# Editing an antibody against a plasmid stabilization protein

The target is a plasmid stabilization protein from Bacteroidota: MKTKIKEFIGEIENAETIDEIHNVKKLKGYSTAYRWRTGDYRLGFYKDDNGIELARFVKRNDIYKVFP

The starting antibody Fv, numbered sequentially along each chain: VH: QVQLLESGGKLVKPGGSLRLSCAASGFTYDSPIEIWIRQAPGKGLEWISYIILPLNLRIYADSLMGRFTISRDNAKNSLYLQMNSLRTEDTAVYYCARTEELKGDSGQPTDVIAHWGQGTLVTVSS VL: DIVMTQSPLSLPVTPGEPASISCRSSQSLLDDDGLNYLEWYLQKPGQSPQLLIYLASNRLSGVPDRFSGSGSGTDFTLKISRVEAEDAGVYYCMQELHVQWTFGGGTKVEIK

Modelled complex:
Amino acid sequence: MKTKIKEFIGEIENAETIDEIHNVKKLKGYSTAYRWRTGDYRLGFYKDDNGIELARFVKRNDIYKVFP
Amino acid sequence: QVQLLESGGKLVKPGGSLRLSCAASGFTYDSPIEIWIRQAPGKGLEWISYIILPLNLRIYADSLMGRFTISRDNAKNSLYLQMNSLRTEDTAVYYCARTEELKGDSGQPTDVIAHWGQGTLVTVSS
Amino acid sequence: DIVMTQSPLSLPVTPGEPASISCRSSQSLLDDDGLNYLEWYLQKPGQSPQLLIYLASNRLSGVPDRFSGSGSGTDFTLKISRVEAEDAGVYYCMQELHVQWTFGGGTKVEIK
């Protein structure tokens, strides 16, 4: 989990837009909710003009039961 | 030395808003985590929120129900907590805190809450 | 979220005697890197909390060696080999493995 958060930070630093990040999916029906995937982990986050809010980070779980 | 100083705690009526500030000195900004933690009178510690610098990645406790916002002003080296829709159960001493990166016996780096302010009292009462 | 349960809630100790505080997490705090992301804090009367132990067993510089942390996974222990008057206060465990951090409910150590 800890090393995966550092990986996500690196992806954000290297991208100009959220659409450039590998394994990111905007959630249908939500204006600011996204899911990032790395291996067995799923990171749910919000992105708007104010920045990024991390909401859930889960392993081998259905993230959509807990996020958004 | 590293110093954190909270301010802005006062008496506020239920439903009101209040902004807390935390001025920091003696820091180098090497990817620290800055944190708000509160303690209701006679109760334990409750983590509220943190912000991961420099990208300002924010995380909140679910119990806040979206009522609080953490932010930072890098020019003033200051951390903020905007509190809205205040309730009597929000009455607490609010601490700001900051991490340091330390290495355990294995040499793996980790962030630990090494620096704490003195706290500022917020009272939410009619 | 991860629930942190401490026992006992209150621990009266005679100076010079040992003390032991338990912390249990609802989920394992052992990460893929083999480390347990569990910390111990002390809040002395009238003071802000202070870090004692990180990664379950590492003492912060300046913390006396009478304090030791142990455990892995879901069960953790803080031991004080010979309690001194200055050790009085409330001890908290805290997990930082998950993005939403949680503290235990606290254990009040009283000198009797």

All structures and binding outcomes here are predicted by computation, not measured.

## 1. Light V99P

Light Val99 in CDR-L3 rests against target Ile5 and Phe57. What does proline do here?

Prediction: Binding is improved, and this becomes the best design so far. The ring keeps both contacts and adds target Leu54, perhaps fitting this hydrophobic patch more closely while stiffening the loop.

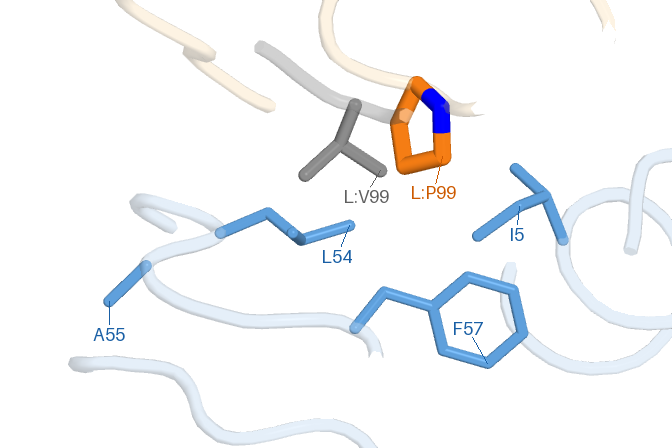
Light V99P near target Ile5, Leu54 and Phe57, with the old side chain gray, the new one orange and the target blue. Each close-up shows one of several predicted models, with close polar atoms joined by dashes; a bond that most other predictions lack is treated as absent in the text.

## 2. Heavy R58I

Heavy Arg58 in CDR-H2 pairs its backbone with target Ile52 and Leu54 and hydrogen-bonds to the Asn50 backbone. How does isoleucine compare?

Prediction: It scores far below the best design so far, with no reliable binding pose. Backbone pairing needs no particular side chain, so the loss suggests that arginine's own contacts matter.

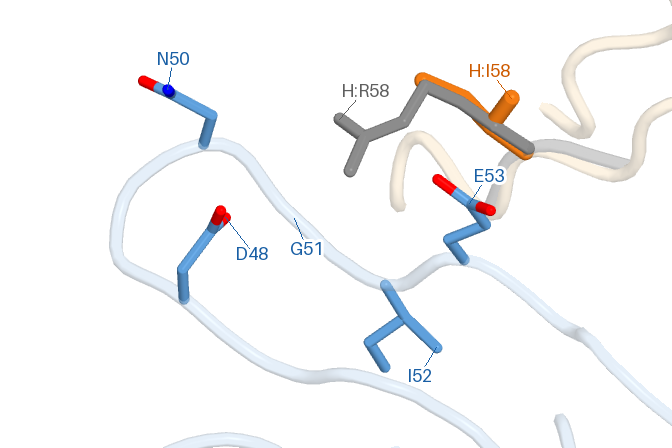
Heavy R58I laid onto the earlier pose, beside target Asn50, Ile52 and Glu53.

## 3. Heavy L55M/L57I, light D33E/E96S

Heavy Leu55 and Leu57 cover target Ile9, Ile12, Glu13 and Ile52. Light Asp33 touches target Thr3, and light Glu96 forms a salt bridge with target Lys2. What if all four change?

Prediction: The modelled interaction gets weaker. Both heavy positions lose Ile9, light Glu33 finds no lasting partner, and light Ser96 replaces the salt bridge with a backbone hydrogen bond. Any of these could contribute.

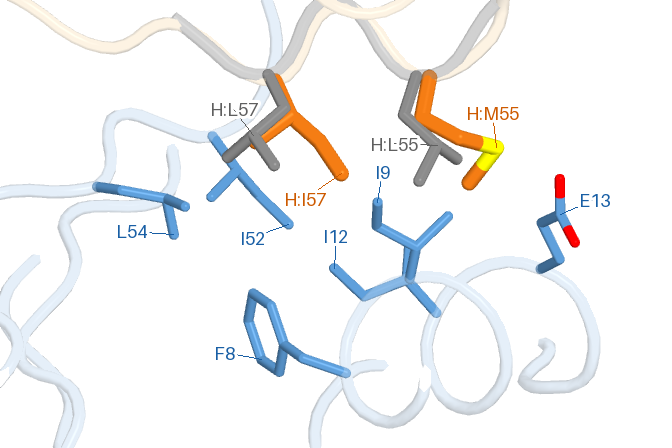
Heavy L55M/L57I near target Ile9, Ile12, Glu13 and Ile52.

## 4. Heavy L57W

Heavy Leu57 lies against target Ile9 and Ile52. What comes of a large aromatic ring?

Prediction: Binding is essentially unchanged, so leucine stays. Tryptophan also reaches target Ile5, Phe8 and Phe45, but the pose shifts and heavy Asp62 loses its salt bridge to target Arg56. Gains and losses may cancel.

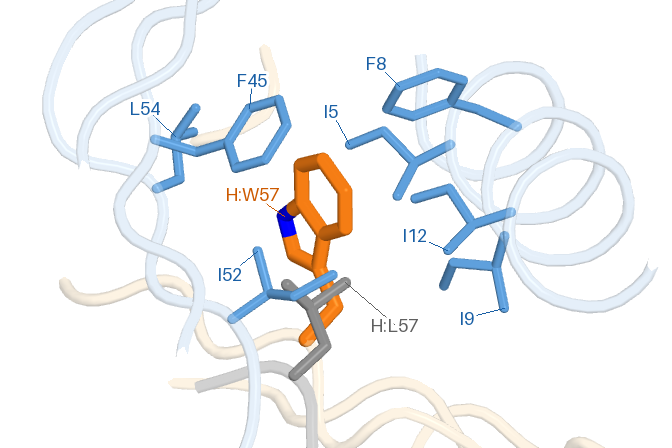
Heavy L57W among target Ile5, Phe8, Ile9, Phe45 and Ile52.

## 5. Heavy L57M

How does flexible methionine fare in place of the same leucine?

Prediction: It scores about level and is not kept. Methionine adds target Phe8 and Leu54 to leucine's contacts, so wider hydrophobic coverage from this position seems to bring little.

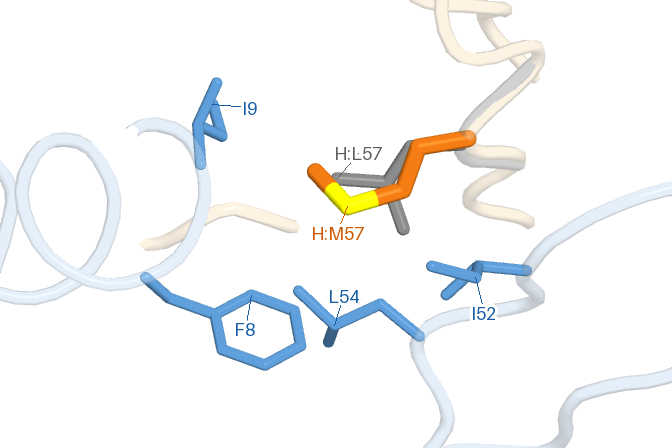
Heavy L57M near target Phe8, Ile9, Ile52 and Leu54.

## 6. Heavy L57A

What if heavy Leu57 shrinks to alanine?

Prediction: The edit is expected to enhance affinity and is carried forward. Alanine still touches target Ile9 and Ile52. The pose shifts, bringing heavy Tyr29 and Ile52 to target Lys6 and heavy Ile33 to target Lys2, although some contacts elsewhere go. Less bulk may let the antibody settle more favorably.

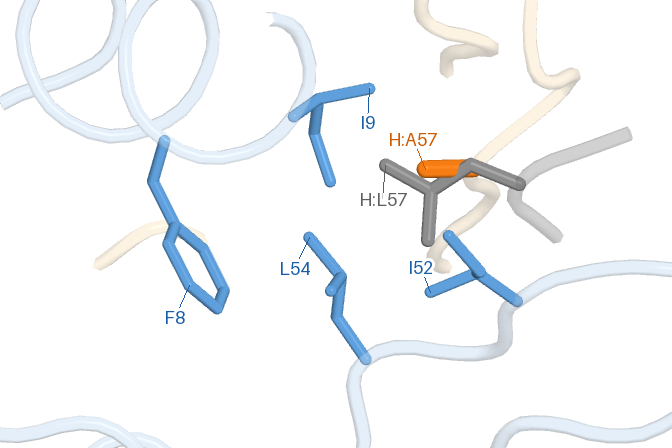
Heavy L57A near target Ile9 and Ile52.

## 7. Heavy I33Y

Heavy Ile33 in CDR-H1 now leans on target Lys2. What happens with tyrosine?

Prediction: The design underperforms badly in silico. Tyrosine only grazes Lys2, and the pose moves, taking heavy Tyr29 and Ile52 away from target Lys6. The ring may be too bulky for this arrangement.

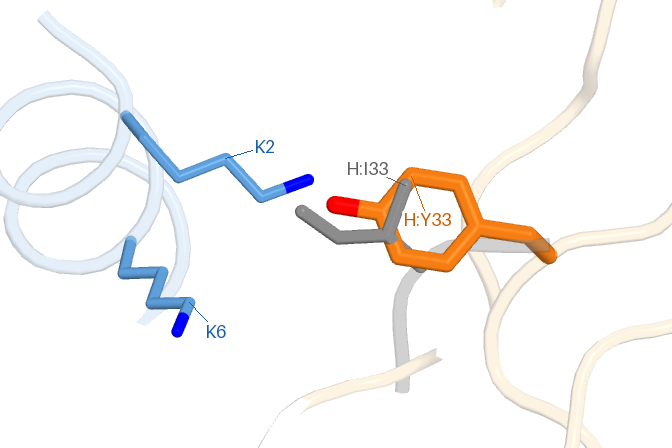
Heavy I33Y beside target Lys2 and Lys6.

## 8. Heavy Y50L/R58L/T110E, light W101I

Heavy Tyr50 and Thr110 brush target Ile5 and Thr3, respectively. Heavy Arg58 pairs with the target strand, and light Trp101 contacts target Lys2. How do these replacements fare together?

Prediction: Binding is sharply reduced, and no convincing complex emerges. Replacing heavy Arg58 with an aliphatic residue echoes design 2, but the other edits could also be responsible.

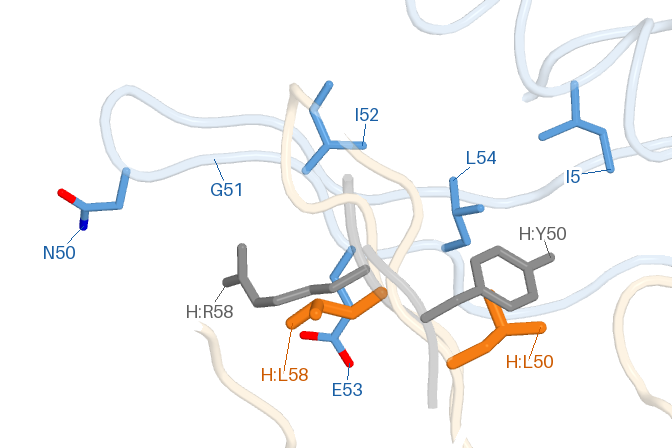
Heavy Y50L/R58L near target Ile5, Ile52, Glu53 and Leu54.

## 9. Light P99M

Light Pro99 sits on target Ile5 and Phe57. What does a longer side chain do?

Prediction: The modelled interaction weakens, so proline stays. Methionine leaves Ile5 and lies along target Leu54 through Phe57. The accompanying shift undoes heavy-chain contacts with target Lys2 and Lys6, which may explain the decline.

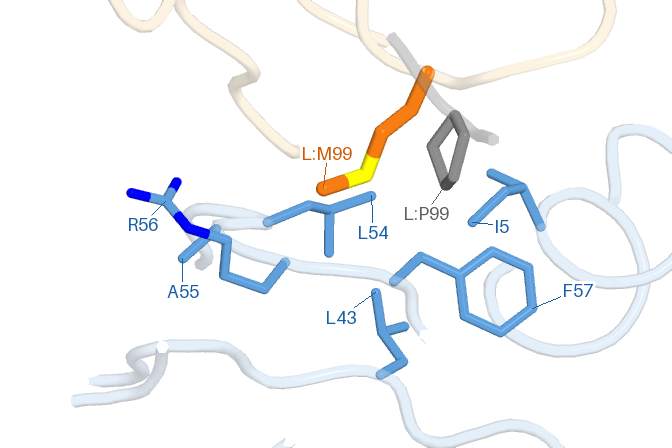
Light P99M near target Ile5, Leu54, Ala55, Arg56 and Phe57.

## 10. Heavy I33Y/P54S/L55I, light L97F

Heavy Ile33 touches target Lys2, heavy Pro54 meets target Glu13, and heavy Leu55 covers target Ile9, Ile12, Glu13 and Ile52. Light Leu97 contacts target Tyr41. What does this combination do?

Prediction: It outperforms in silico and becomes the best design so far. In a shifted pose, heavy Ser54 hydrogen-bonds to Glu13, heavy Ile55 trades target Ile52 for Phe8, and heavy Asn56 extends the strand pairing. Light Phe97 lies against target Met1 and pairs with the Lys2 backbone. No edit can be credited alone. Heavy Tyr33, harmful by itself, makes only faint contact, so its effect appears to depend on context.

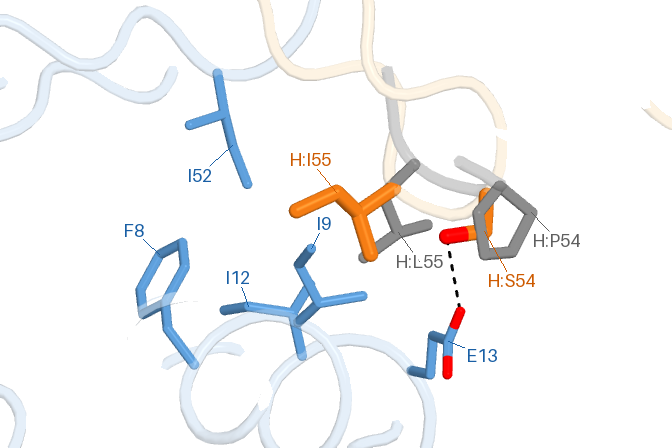
Heavy P54S/L55I beside target Phe8, Ile9, Ile12 and Glu13.

## 11. Light P99W

Light Pro99 now contacts target Met1, Ile5 and Phe57. How does tryptophan compare?

Prediction: Binding is about the same, and proline remains. Tryptophan gives up Met1 but adds target Leu43 and Leu54 through Arg56. The loss of light Asp32's salt bridge to target Lys4 may offset that coverage.

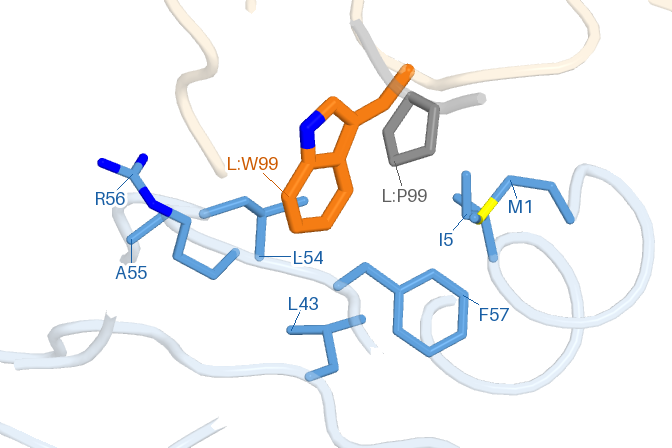
Light P99W among target Met1, Ile5, Leu43, Leu54 and Phe57.

## 12. Light Y37H

Light Tyr37 in CDR-L1 flanks target Lys2. What changes with histidine?

Prediction: The modelled interaction holds steady, and the edit is not kept. Histidine makes the same contact, suggesting that either flat ring suits the lysine's long side chain.

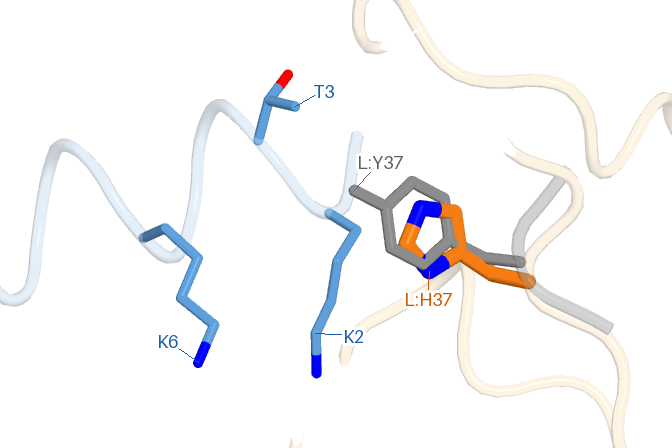
Light Y37H beside target Lys2, Thr3 and Lys6.

## 13. Heavy I52Y/N56L/R58Y, light P99L

Heavy Ile52 touches target Ile9. Heavy Asn56 and Arg58 pair with the target strand, also bonding to its Asn50 and Glu53, respectively. Light Pro99 occupies the Ile5 and Phe57 patch. What follows from replacing them all?

Prediction: The design scores about level and is set aside. The Asn50 hydrogen bond and Glu53 salt bridge go, but backbone pairing survives. Heavy Tyr52 keeps Ile9, heavy Tyr58 lies across target Gly51 through Glu53, and light Leu99 reaches further over the patch. Added packing may compensate for the lost polar contacts.

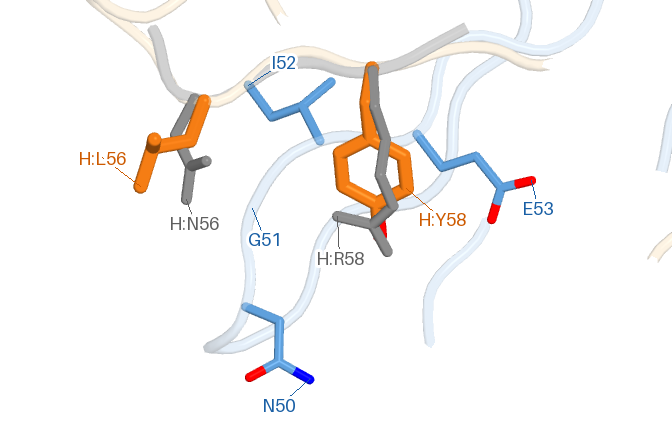
Heavy N56L/R58Y along target Asn50, Gly51, Ile52 and Glu53.

## 14. Heavy S54P, light L60F/F97L/P99V

Heavy Ser54 bonds to target Glu13, light Phe97 and Pro99 surround target Met1, and light Leu60 has no lasting target contact. What happens when the first three revert and light Leu60 becomes phenylalanine?

Prediction: The edits are expected to reduce affinity. The Glu13 hydrogen bond disappears, as does the backbone pairing of light position 97 and heavy Asn56. Light Val99 misses Met1, and light Phe60 stays clear of the target. The reversions are the likelier cause, though their shares are unknown.

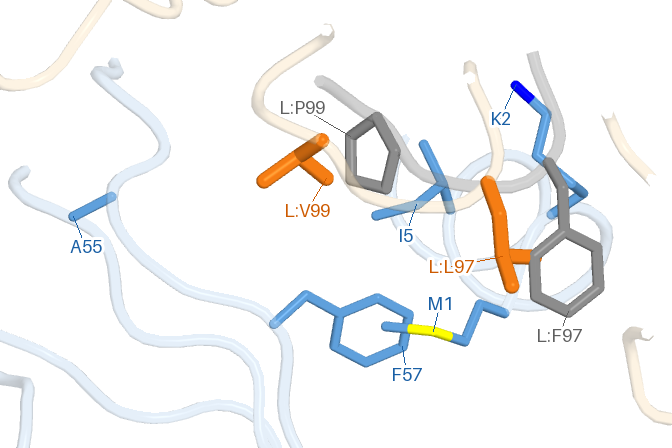
Light F97L/P99V near target Met1, Lys2, Ile5 and Phe57.

## 15. Heavy N56L/R58E/P109Q, light Y37W

Heavy Asn56 and Arg58 hold the target strand, heavy Pro109 in CDR-H3 makes a backbone hydrogen bond to target Lys6, and light Tyr37 flanks target Lys2. How does this set fare?

Prediction: The modelled interaction gets much weaker, leaving no dependable pose. Heavy Glu58 would face target Glu53, plausibly turning attraction into repulsion, although the edits are not tested separately.

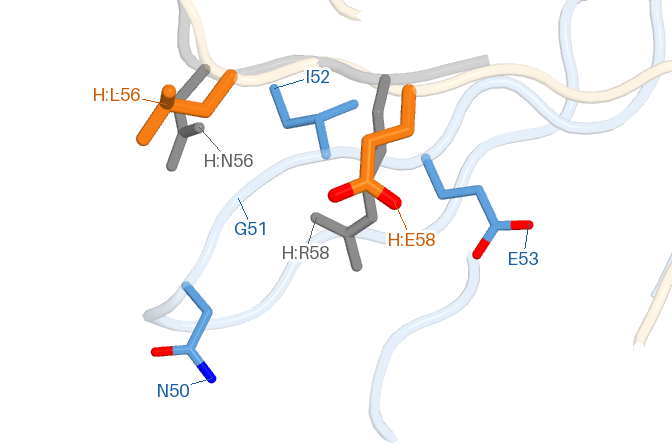
Heavy N56L/R58E near target Asn50, Ile52 and Glu53.

## 16. Heavy K103E

Heavy Lys103 in CDR-H3 has no persistent target contact. What does reversing its charge do?

Prediction: Binding is unchanged, so lysine stays. Glutamate also finds no partner, probably because the position lies outside the interface.

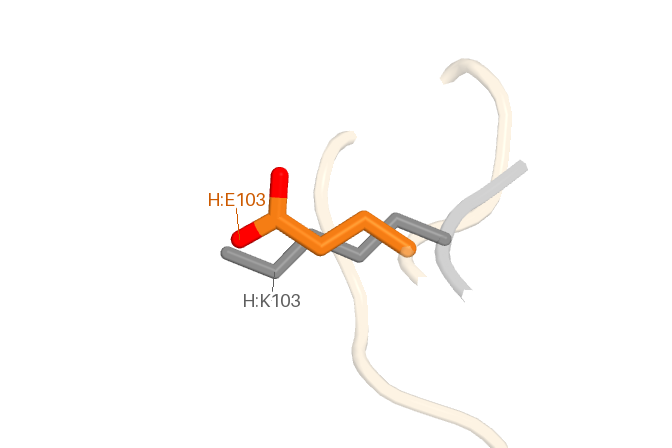
Heavy K103E, with no target residue close enough to draw.

## 17. Heavy S54K

Heavy Ser54 hydrogen-bonds to target Glu13. How does a positive charge fare here?

Prediction: It scores about the same, and serine stays. Lysine touches Glu13 without a hydrogen bond or salt bridge, suggesting that serine's bond is dispensable.

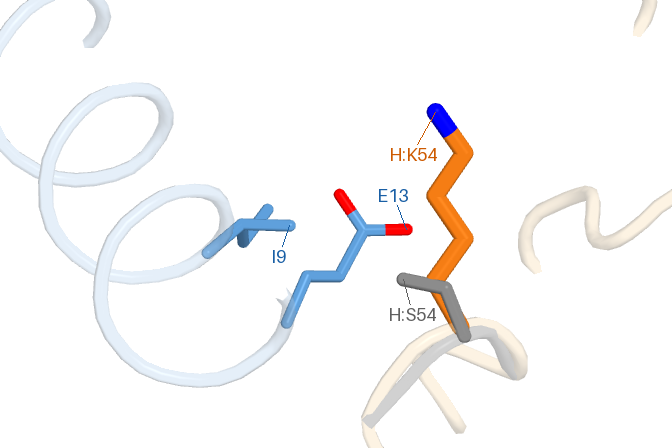
Heavy S54K beside target Ile9 and Glu13.

## What this target wants

The best design overall is design 10, which scores far above the start and has a confidently predicted interface. It carries heavy I33Y/P54S/L55I/L57A and light L97F/V99P.

Its sequence: VH: QVQLLESGGKLVKPGGSLRLSCAASGFTYDSPYEIWIRQAPGKGLEWISYIILSINARIYADSLMGRFTISRDNAKNSLYLQMNSLRTEDTAVYYCARTEELKGDSGQPTDVIAHWGQGTLVTVSS VL: DIVMTQSPLSLPVTPGEPASISCRSSQSLLDDDGLNYLEWYLQKPGQSPQLLIYLASNRLSGVPDRFSGSGSGTDFTLKISRVEAEDAGVYYCMQEFHPQWTFGGGTKVEIK

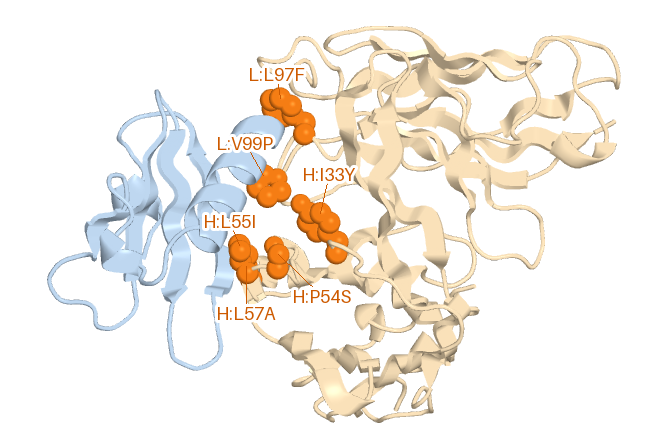
The final complex, with the target pale blue, the antibody pale orange and changed side chains as orange spheres.

The predictions favor a CDR-H2 that pairs with the target strand at Ile52 and Leu54 through heavy positions 56 and 58. Arginine suits position 58, bridging to target Glu53, and tyrosine is tolerated in one combination. Alanine does best at heavy 57, while heavy Ile55 supplies hydrophobic cover for the helix from Phe8 to Glu13.

On the light chain, they favor compact Pro99 against target Ile5 and Phe57, with Phe97 beside Met1 and a flat ring at 37 beside Lys2. Acidic light Glu96, light Asp32 and heavy Asp62 are modelled pairing with target Lys2, Lys4 and Arg56, respectively, and seem worth keeping.

The predictions argue against isoleucine at heavy 58, and less directly against leucine or glutamate there. They also disfavor heavy I33Y on its own. Extra bulk at heavy 57 or light 99 touches more of the target without improving predicted binding.